# Substitutions in a minibinder against glutathione-specific gamma-glutamylcyclotransferase

An arginine stood out at the edge of an otherwise largely nonpolar, proline-rich site on the target, the glutathione-specific gamma-glutamylcyclotransferase of Synechococcus elongatus. A 70-residue minibinder faced this site with its strands. All structures and binding effects described here were computed, not measured.

Target sequence: MASAPWVFAYGSLIWRPDFAWQDRQPAVLRGWKRRFWQLSTDHRGTPSQPGRVVTLVPDAQAECVGVAFQLMGDVGAILTALDYREKDGYDRQELVIELQDQRQVTAIVYVAQAQNPRFAGPTPVPAIADQVRRSYGPSGSNAEYVLRLDQALTALGWEDPHVRAIANLVAA

Starting binder: MRRRSRDSKLWFYKFDGKLQFYFESPEGITFWKLFPADKYTEEEAFREVEEELRKLGLTLEDVEIIYLKV

Here is the predicted structure of the unmutated complex.
Amino acid sequence: MASAPWVFAYGSLIWRPDFAWQDRQPAVLRGWKRRFWQLSTDHRGTPSQPGRVVTLVPDAQAECVGVAFQLMGDVGAILTALDYREKDGYDRQELVIELQDQRQVTAIVYVAQAQNPRFAGPTPVPAIADQVRRSYGPSGSNAEYVLRLDQALTALGWEDPHVRAIANLVAA
Amino acid sequence: MRRRSRDSKLWFYKFDGKLQFYFESPEGITFWKLFPADKYTEEEAFREVEEELRKLGLTLEDVEIIYLKV
């Protein structure tokens, strides 16, 4: 039997996967960078006051550290639920990641691409922080999302300068 | 109470190999300028930004300069 698939988490799935998993490791996705360039109108903001959440953007010289989860249980049901959770802006892709145990595996990754209607694109760090401070949605404040992500990355032993800069402005 | 005092903000930070400047005014006018850090000194980049400010009728003395550590 083929082994269960992997999901790569680089945003809120790091601390709130909401699915069963049998293995969990820090992992690296090469060729991509994490950016608060996606608007949130349904979790961390509203349509009239959108928030900011992360997506991945291609960059051959970059890497993104996150968490890989090997799924457990009804994989079809899990992926259907994830597709629904990420339906508003994120497309499922399959990308190669490097696990902390040094294996390379294909993982499912949800990416909001540039043609997505909620993709805001490159934005100055202070402008992102200002928007984050003002935004609140059904999942809680946008500030909580940013601070949790910074904390989760710090716990992995990683300092993402983009996330850290925004978190510092939000906390100030 | 002068509009030209420190109500407008100019953020400066070095990130992603660039010297980055973000200006915002209370009226909602903004600009974002990026200069390769291996091609520009800070002095050179600030000079270019002051020319942008002059198009708005401002100088560096008219803005609050905020140095963001990244």

Binder residues Phe15 and Asp16 met that arginine, Arg35, while the binder's Trp11, Tyr13, Tyr22 and Trp32 covered the target segment from Pro122 to Ala127. Binder Leu68 and Val70 rested against neighbouring helices.

## Thr30 to Ser and Trp32 to Tyr

Thr30 to Ser with Trp32 to Tyr was computed to be unfavorable relative to the starting design. On the binder's third strand, Trp32 had covered target Pro122, Thr123 and Pro124, whereas Thr30 had no steady partner. The mutant could not be placed reliably, possibly because the smaller ring covered less of this loop.

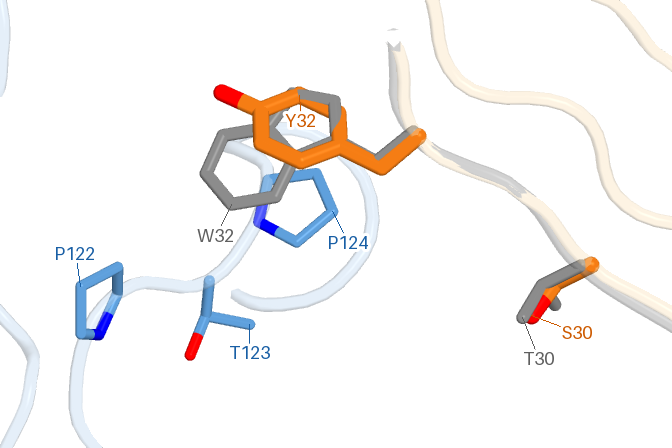
Trp32 to Tyr and Thr30 to Ser on the earlier pose, with old side chains gray, new ones orange and target Pro122, Thr123 and Pro124 blue. Only one of the repeated predictions is pictured each time, with dashes for its possible hydrogen bonds; the text goes by what most predictions agree on, which may be fewer bonds.

## Trp11 to Thr and Val70 to Trp

The calculation disfavored Trp11 to Thr combined with Val70 to Trp. First-strand Trp11 had touched target Pro126 and Leu169, and terminal Val70 had met target Pro161 and Ala165. Without a dependable pose, lost nonpolar surface could not be distinguished from added crowding.

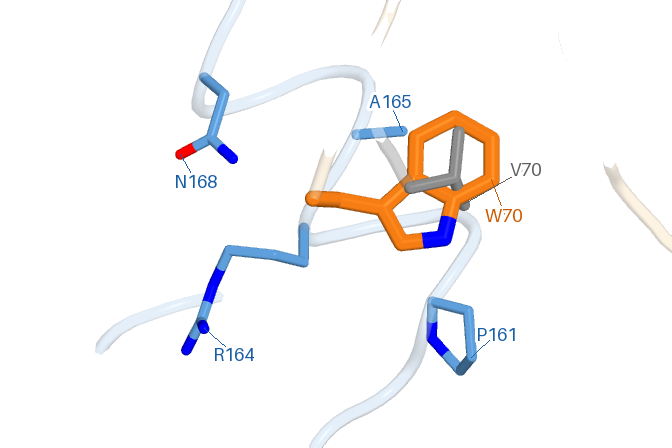
Val70 to Trp on the earlier pose, near target Pro161 and Ala165.

## Trp32 to Tyr and Glu52 to Phe

Pairing Trp32 to Tyr with Glu52 to Phe underperformed in silico, and left the binder's placement uncertain. Glu52, on the binder's helix, had made no lasting target contact, so suspicion fell on the loss of tryptophan from the proline loop.

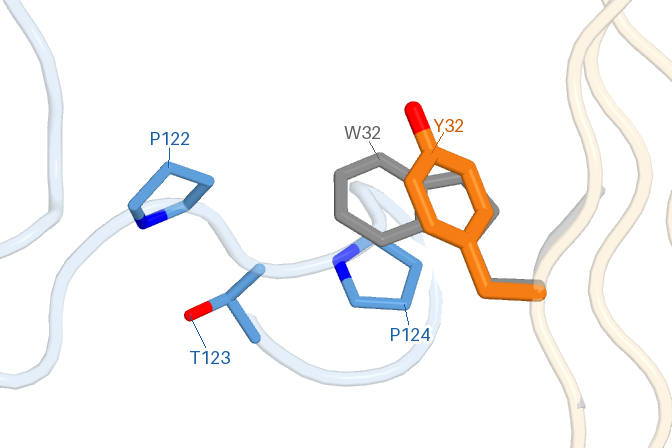
Trp32 to Tyr on the earlier pose, beside target Pro122 to Pro124.

## Trp32 to Tyr

Alone, Trp32 to Tyr was predicted to be harmful. This substitution therefore sufficed to unsettle the pose. Proline rings stack well against aromatic faces, and the broad indole probably spanned target Pro122 and Pro124 better than a single ring could.

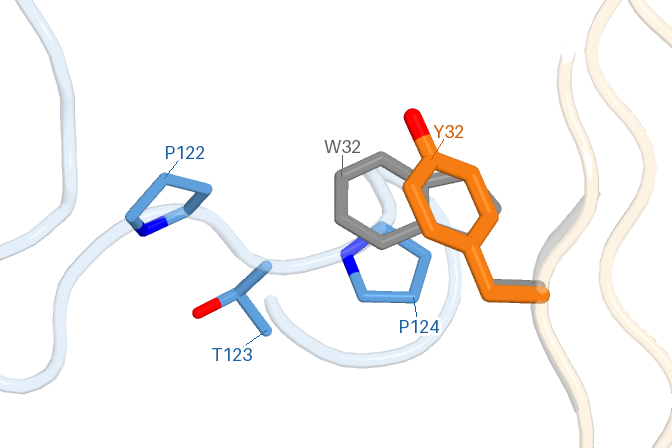
Trp32 to Tyr overlaid on the earlier pose at target Pro122, Thr123 and Pro124.

## Glu24 to Lys

With Glu24 to Lys, the modelled interface improved greatly. The second-strand glutamate had lacked a steady partner, but lysine formed a salt bridge with target Asp130, plausibly replacing repulsion with attraction. Although binder Trp11 lost its contact with target Leu169, this mutant became the working design.

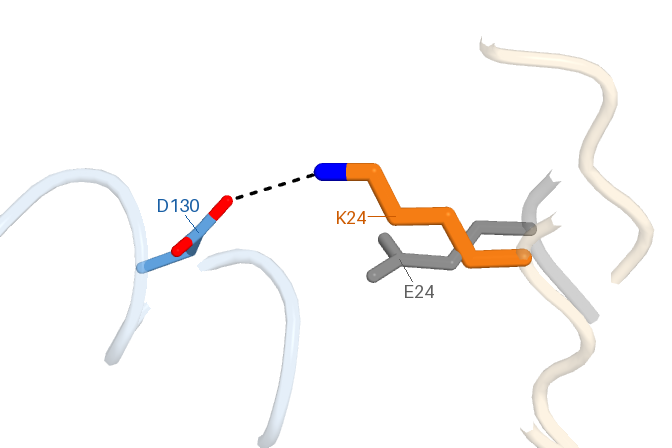
Glu24 to Lys beside target Asp130.

## Tyr13 to Val and Lys69 to Trp

Tyr13 to Val with Lys69 to Trp was strongly disfavored by the calculation. First-strand Tyr13 had lain against target Val125 and Pro126 and hydrogen-bonded to the Val125 backbone, while Lys69 had only grazed target Ala165. Valine's short, nonpolar side chain may explain why no clear pose emerged, although the substitutions were not separated.

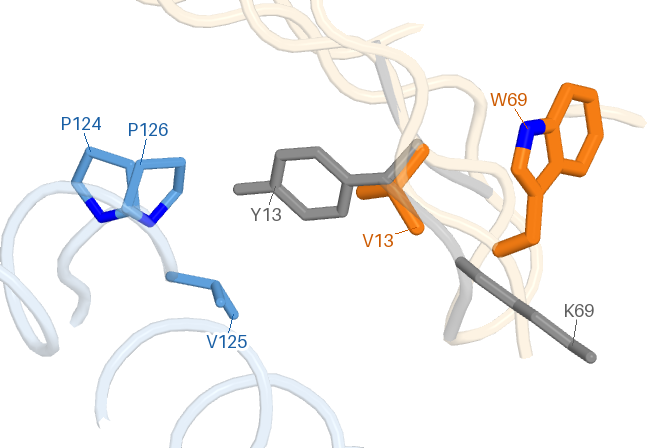
Tyr13 to Val and Lys69 to Trp on the earlier pose, with target Pro124 to Pro126.

## Asp16 to Gln and Leu68 to Gln

The modelled interface deteriorated sharply under Asp16 to Gln and Leu68 to Gln. In the working design, loop residue Asp16 formed salt bridges with target Lys33 and Arg35, and fourth-strand Leu68 contacted target Val125 and Leu169. Either the lost charge or the added polarity could have left the pose unresolved.

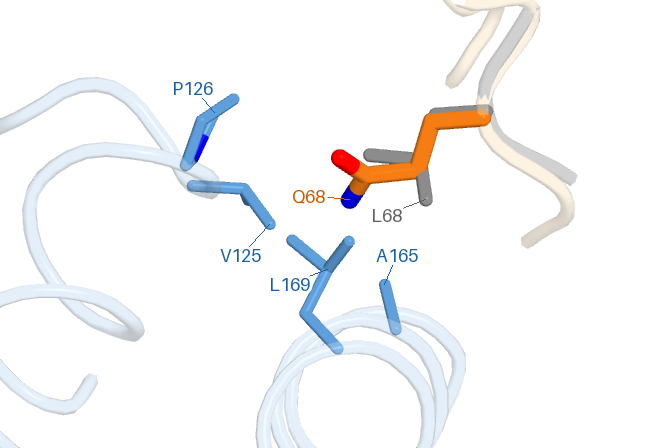
Leu68 to Gln on the earlier pose, near target Val125 and Leu169.

## Asp16 to Asn and Tyr22 to Glu

Asp16 to Asn plus Tyr22 to Glu was computed to be highly unfavorable, with no trustworthy pose. Asparagine kept aspartate's shape without its charge. Second-strand Tyr22 had covered target Pro124, Pro126 and Ala127, a nonpolar patch presumably ill suited to a carboxylate.

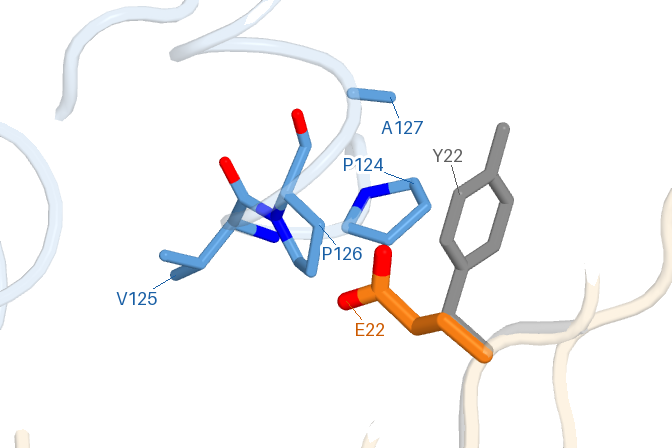
Tyr22 to Glu on the earlier pose, facing target Pro124 to Ala127.

## Asp16 to Gln and Tyr22 to Leu

The mutant carrying Asp16 to Gln and Tyr22 to Leu underperformed badly in silico and had no well-defined placement. Leucine offered the target's prolines a nonpolar side chain but no flat ring. Because the charge facing target Lys33 and Arg35 also disappeared, the cause remained ambiguous.

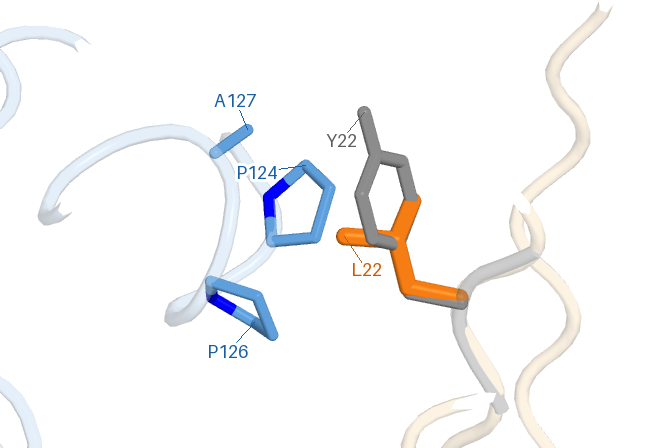
Tyr22 to Leu on the earlier pose, with target Pro124, Pro126 and Ala127.

## Trp11 to Tyr

Trp11 to Tyr was predicted to be harmful. Tryptophan had touched target Pro126, but tyrosine found no steady partner and the binder shifted. Binder Tyr13 lost its hydrogen bond and packing with target Val125, and Phe15 left target Arg35. New contacts from binder Phe15, Ile29 and Val70 to target Ala165, Pro124 and Leu169, respectively, apparently did not compensate.

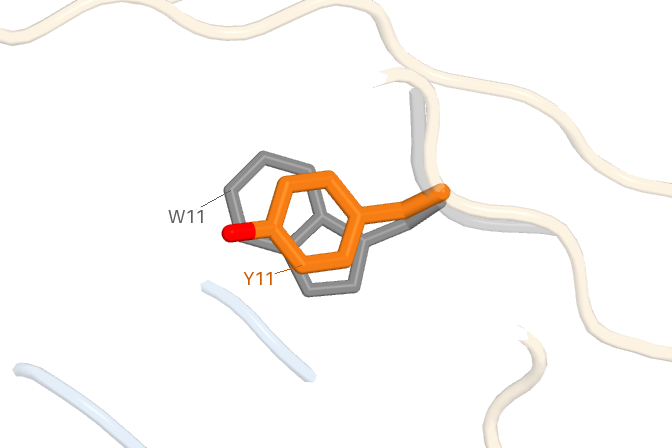
Trp11 to Tyr, with the old binder laid onto the new pose.

## Trp32 to Tyr alongside Lys24

In the working design containing Lys24, the calculation heavily disfavored Trp32 to Tyr. The pose again became uncertain, suggesting that the salt bridge to target Asp130 could not replace the indole's coverage of the proline loop.

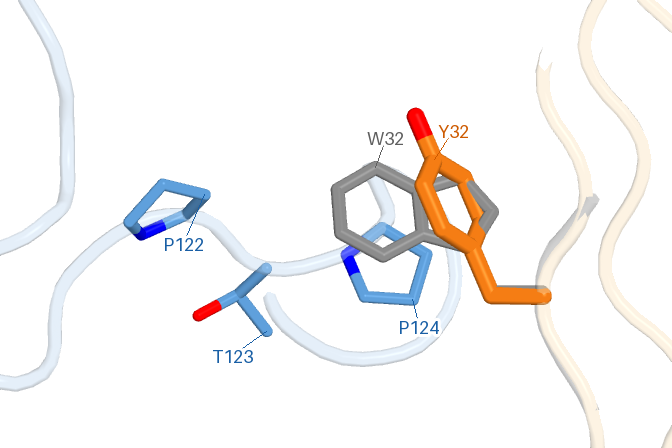
Trp32 to Tyr on the earlier pose, against target Pro122 to Pro124.

## Trp32 to Arg and Leu68 to Phe

Trp32 to Arg together with Leu68 to Phe was predicted to be very harmful. Arginine brought a flexible, charged chain to the target's proline loop, and phenylalanine added bulk near target Val125 and Leu169. Either might account for the absence of a reliable pose.

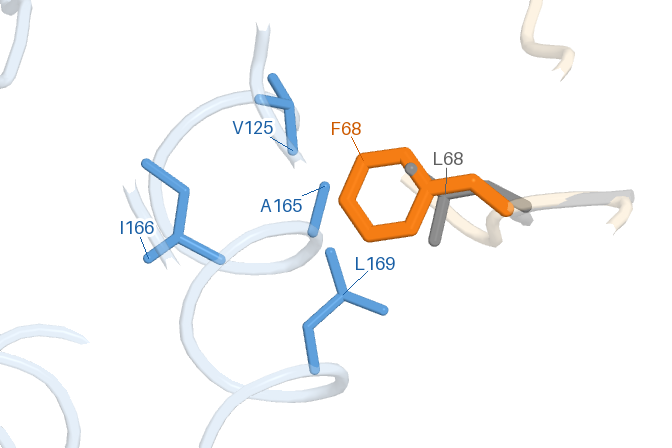
Leu68 to Phe on the earlier pose, among target Val125, Ala165, Ile166 and Leu169.

## Trp32 to Phe

On changing Trp32 to Phe, the modelled interface deteriorated severely. No convincing arrangement replaced the contacts with target Pro122 to Pro124. Since phenylalanine lacks a hydroxyl, tyrosine's difficulty had probably come from losing the indole rather than from gaining that group.

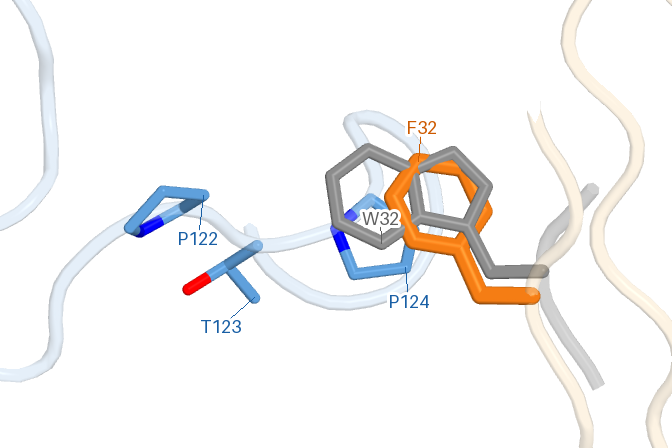
Trp32 to Phe beside target Pro122, Thr123 and Pro124.

## Lys9 to Arg and Phe15 to Glu

Lys9 to Arg with Phe15 to Glu was strongly favored by the calculation. On the first strand, neither residue at position 9 contacted the target steadily. Phe15 had rested against target Arg35, Pro161 and His162, whereas Glu15 stayed against Arg35, formed a salt bridge with it and hydrogen-bonded to His162. This polar complementarity was the likelier source of the gain, though it was not tested alone. Both substitutions entered the working design.

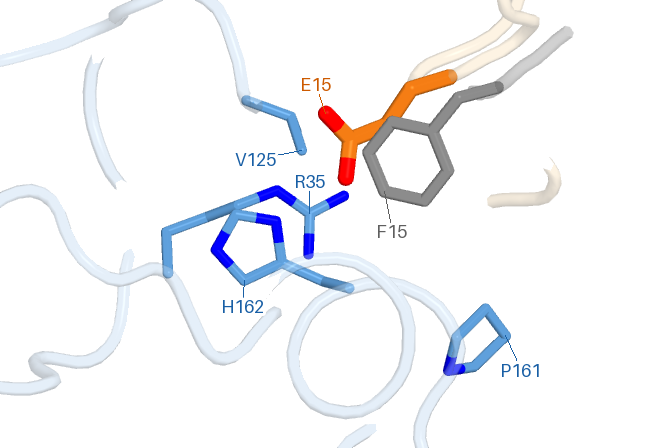
Phe15 to Glu with target Arg35, Val125, Pro161 and His162.

## Trp32 to Met

Trp32 to Met greatly underperformed the new working design in silico. Methionine reached target Pro124 but no longer Pro122 or Thr123. Binder Tyr22 left Pro124 and hydrogen-bonded to target Asp130, while binder Tyr13 gained contact with Pro124. A narrow hydrophobic chain seemed insufficient to cover the loop.

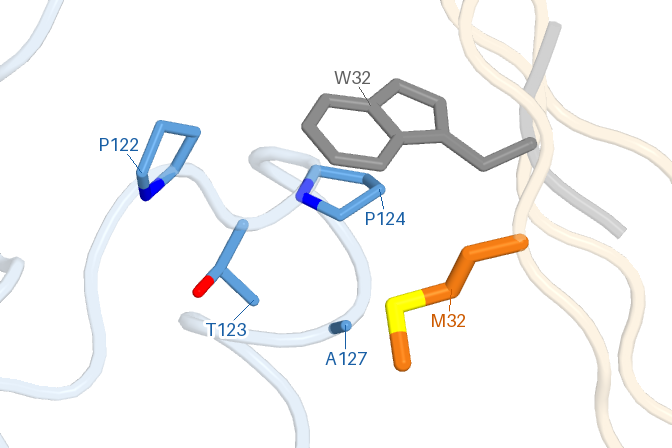
Trp32 to Met near target Pro122, Thr123, Pro124 and Ala127.

## Glu15 to Trp and Tyr22 to Leu

Combining Glu15 to Trp and Tyr22 to Leu was computed to be very unfavorable, leaving the binding geometry undetermined. The mutant gave up both the carboxylate serving target Arg35 and His162 and the ring over target Pro124, Pro126 and Ala127, so neither loss could be blamed alone.

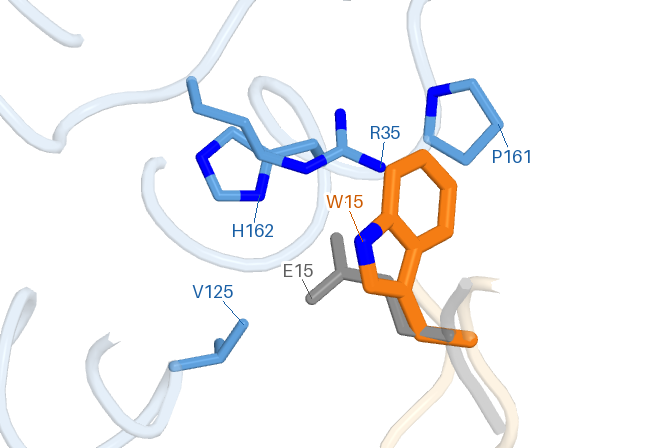
Glu15 to Trp on the earlier pose, near target Arg35 and His162.

## Tyr13 to Glu and Tyr22 to Phe

The calculation strongly disfavored Tyr13 to Glu with Tyr22 to Phe and settled on no dependable pose. Phenylalanine preserved the ring at position 22, whereas glutamate put a charge where Tyr13 had met target Val125 and Pro126. The latter seemed the more disruptive substitution, but was not isolated.

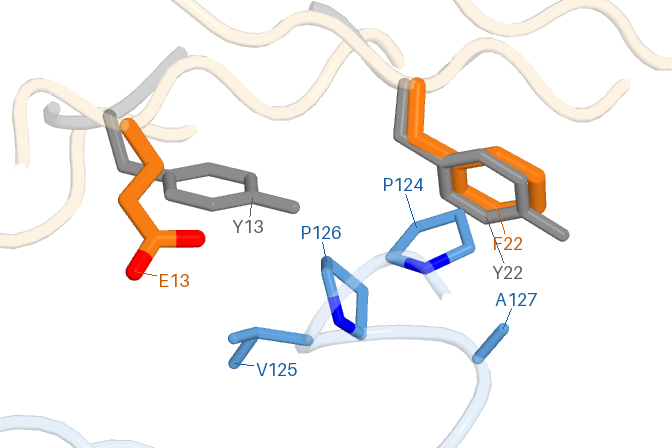
Tyr22 to Phe and Tyr13 to Glu on the earlier pose, with target Pro124 to Ala127.

## The resulting design and the target's preferences

The best design carried Lys9 to Arg, Phe15 to Glu and Glu24 to Lys. It far outperformed the start in silico, and its interface was predicted with confidence.

Final binder: MRRRSRDSRLWFYKEDGKLQFYFKSPEGITFWKLFPADKYTEEEAFREVEEELRKLGLTLEDVEIIYLKV

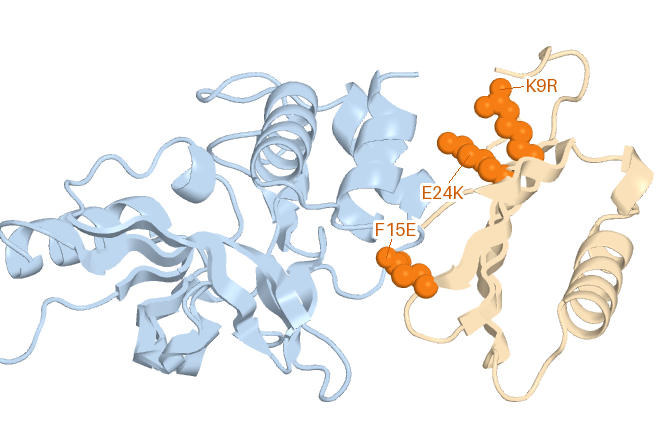
The final complex, with the target pale blue, the binder pale orange and the substituted side chains as orange spheres.

The predictions favored an aromatic centre over the target's prolines. The clearest preference was for binder Trp32 across target Pro122 to Pro124, where tyrosine, phenylalanine and methionine each fell short. Binder Trp11 likewise outperformed tyrosine beside target Pro126. The binder's Tyr13, bonded to the target backbone, Tyr22 and the aliphatic Leu68 and Val70 completed the nonpolar surface, although these positions were altered only in double mutants.

Around this centre, the predictions favored complementary charges: binder Lys24 opposite target Asp130, Glu15 opposite target Arg35 and His162, and Asp16 opposite target Lys33 and Arg35, despite the like charge of target Asp59 nearby. They argued against shrinking the tryptophans and, less directly, against neutralizing Asp16 or placing polar side chains on the nonpolar patch.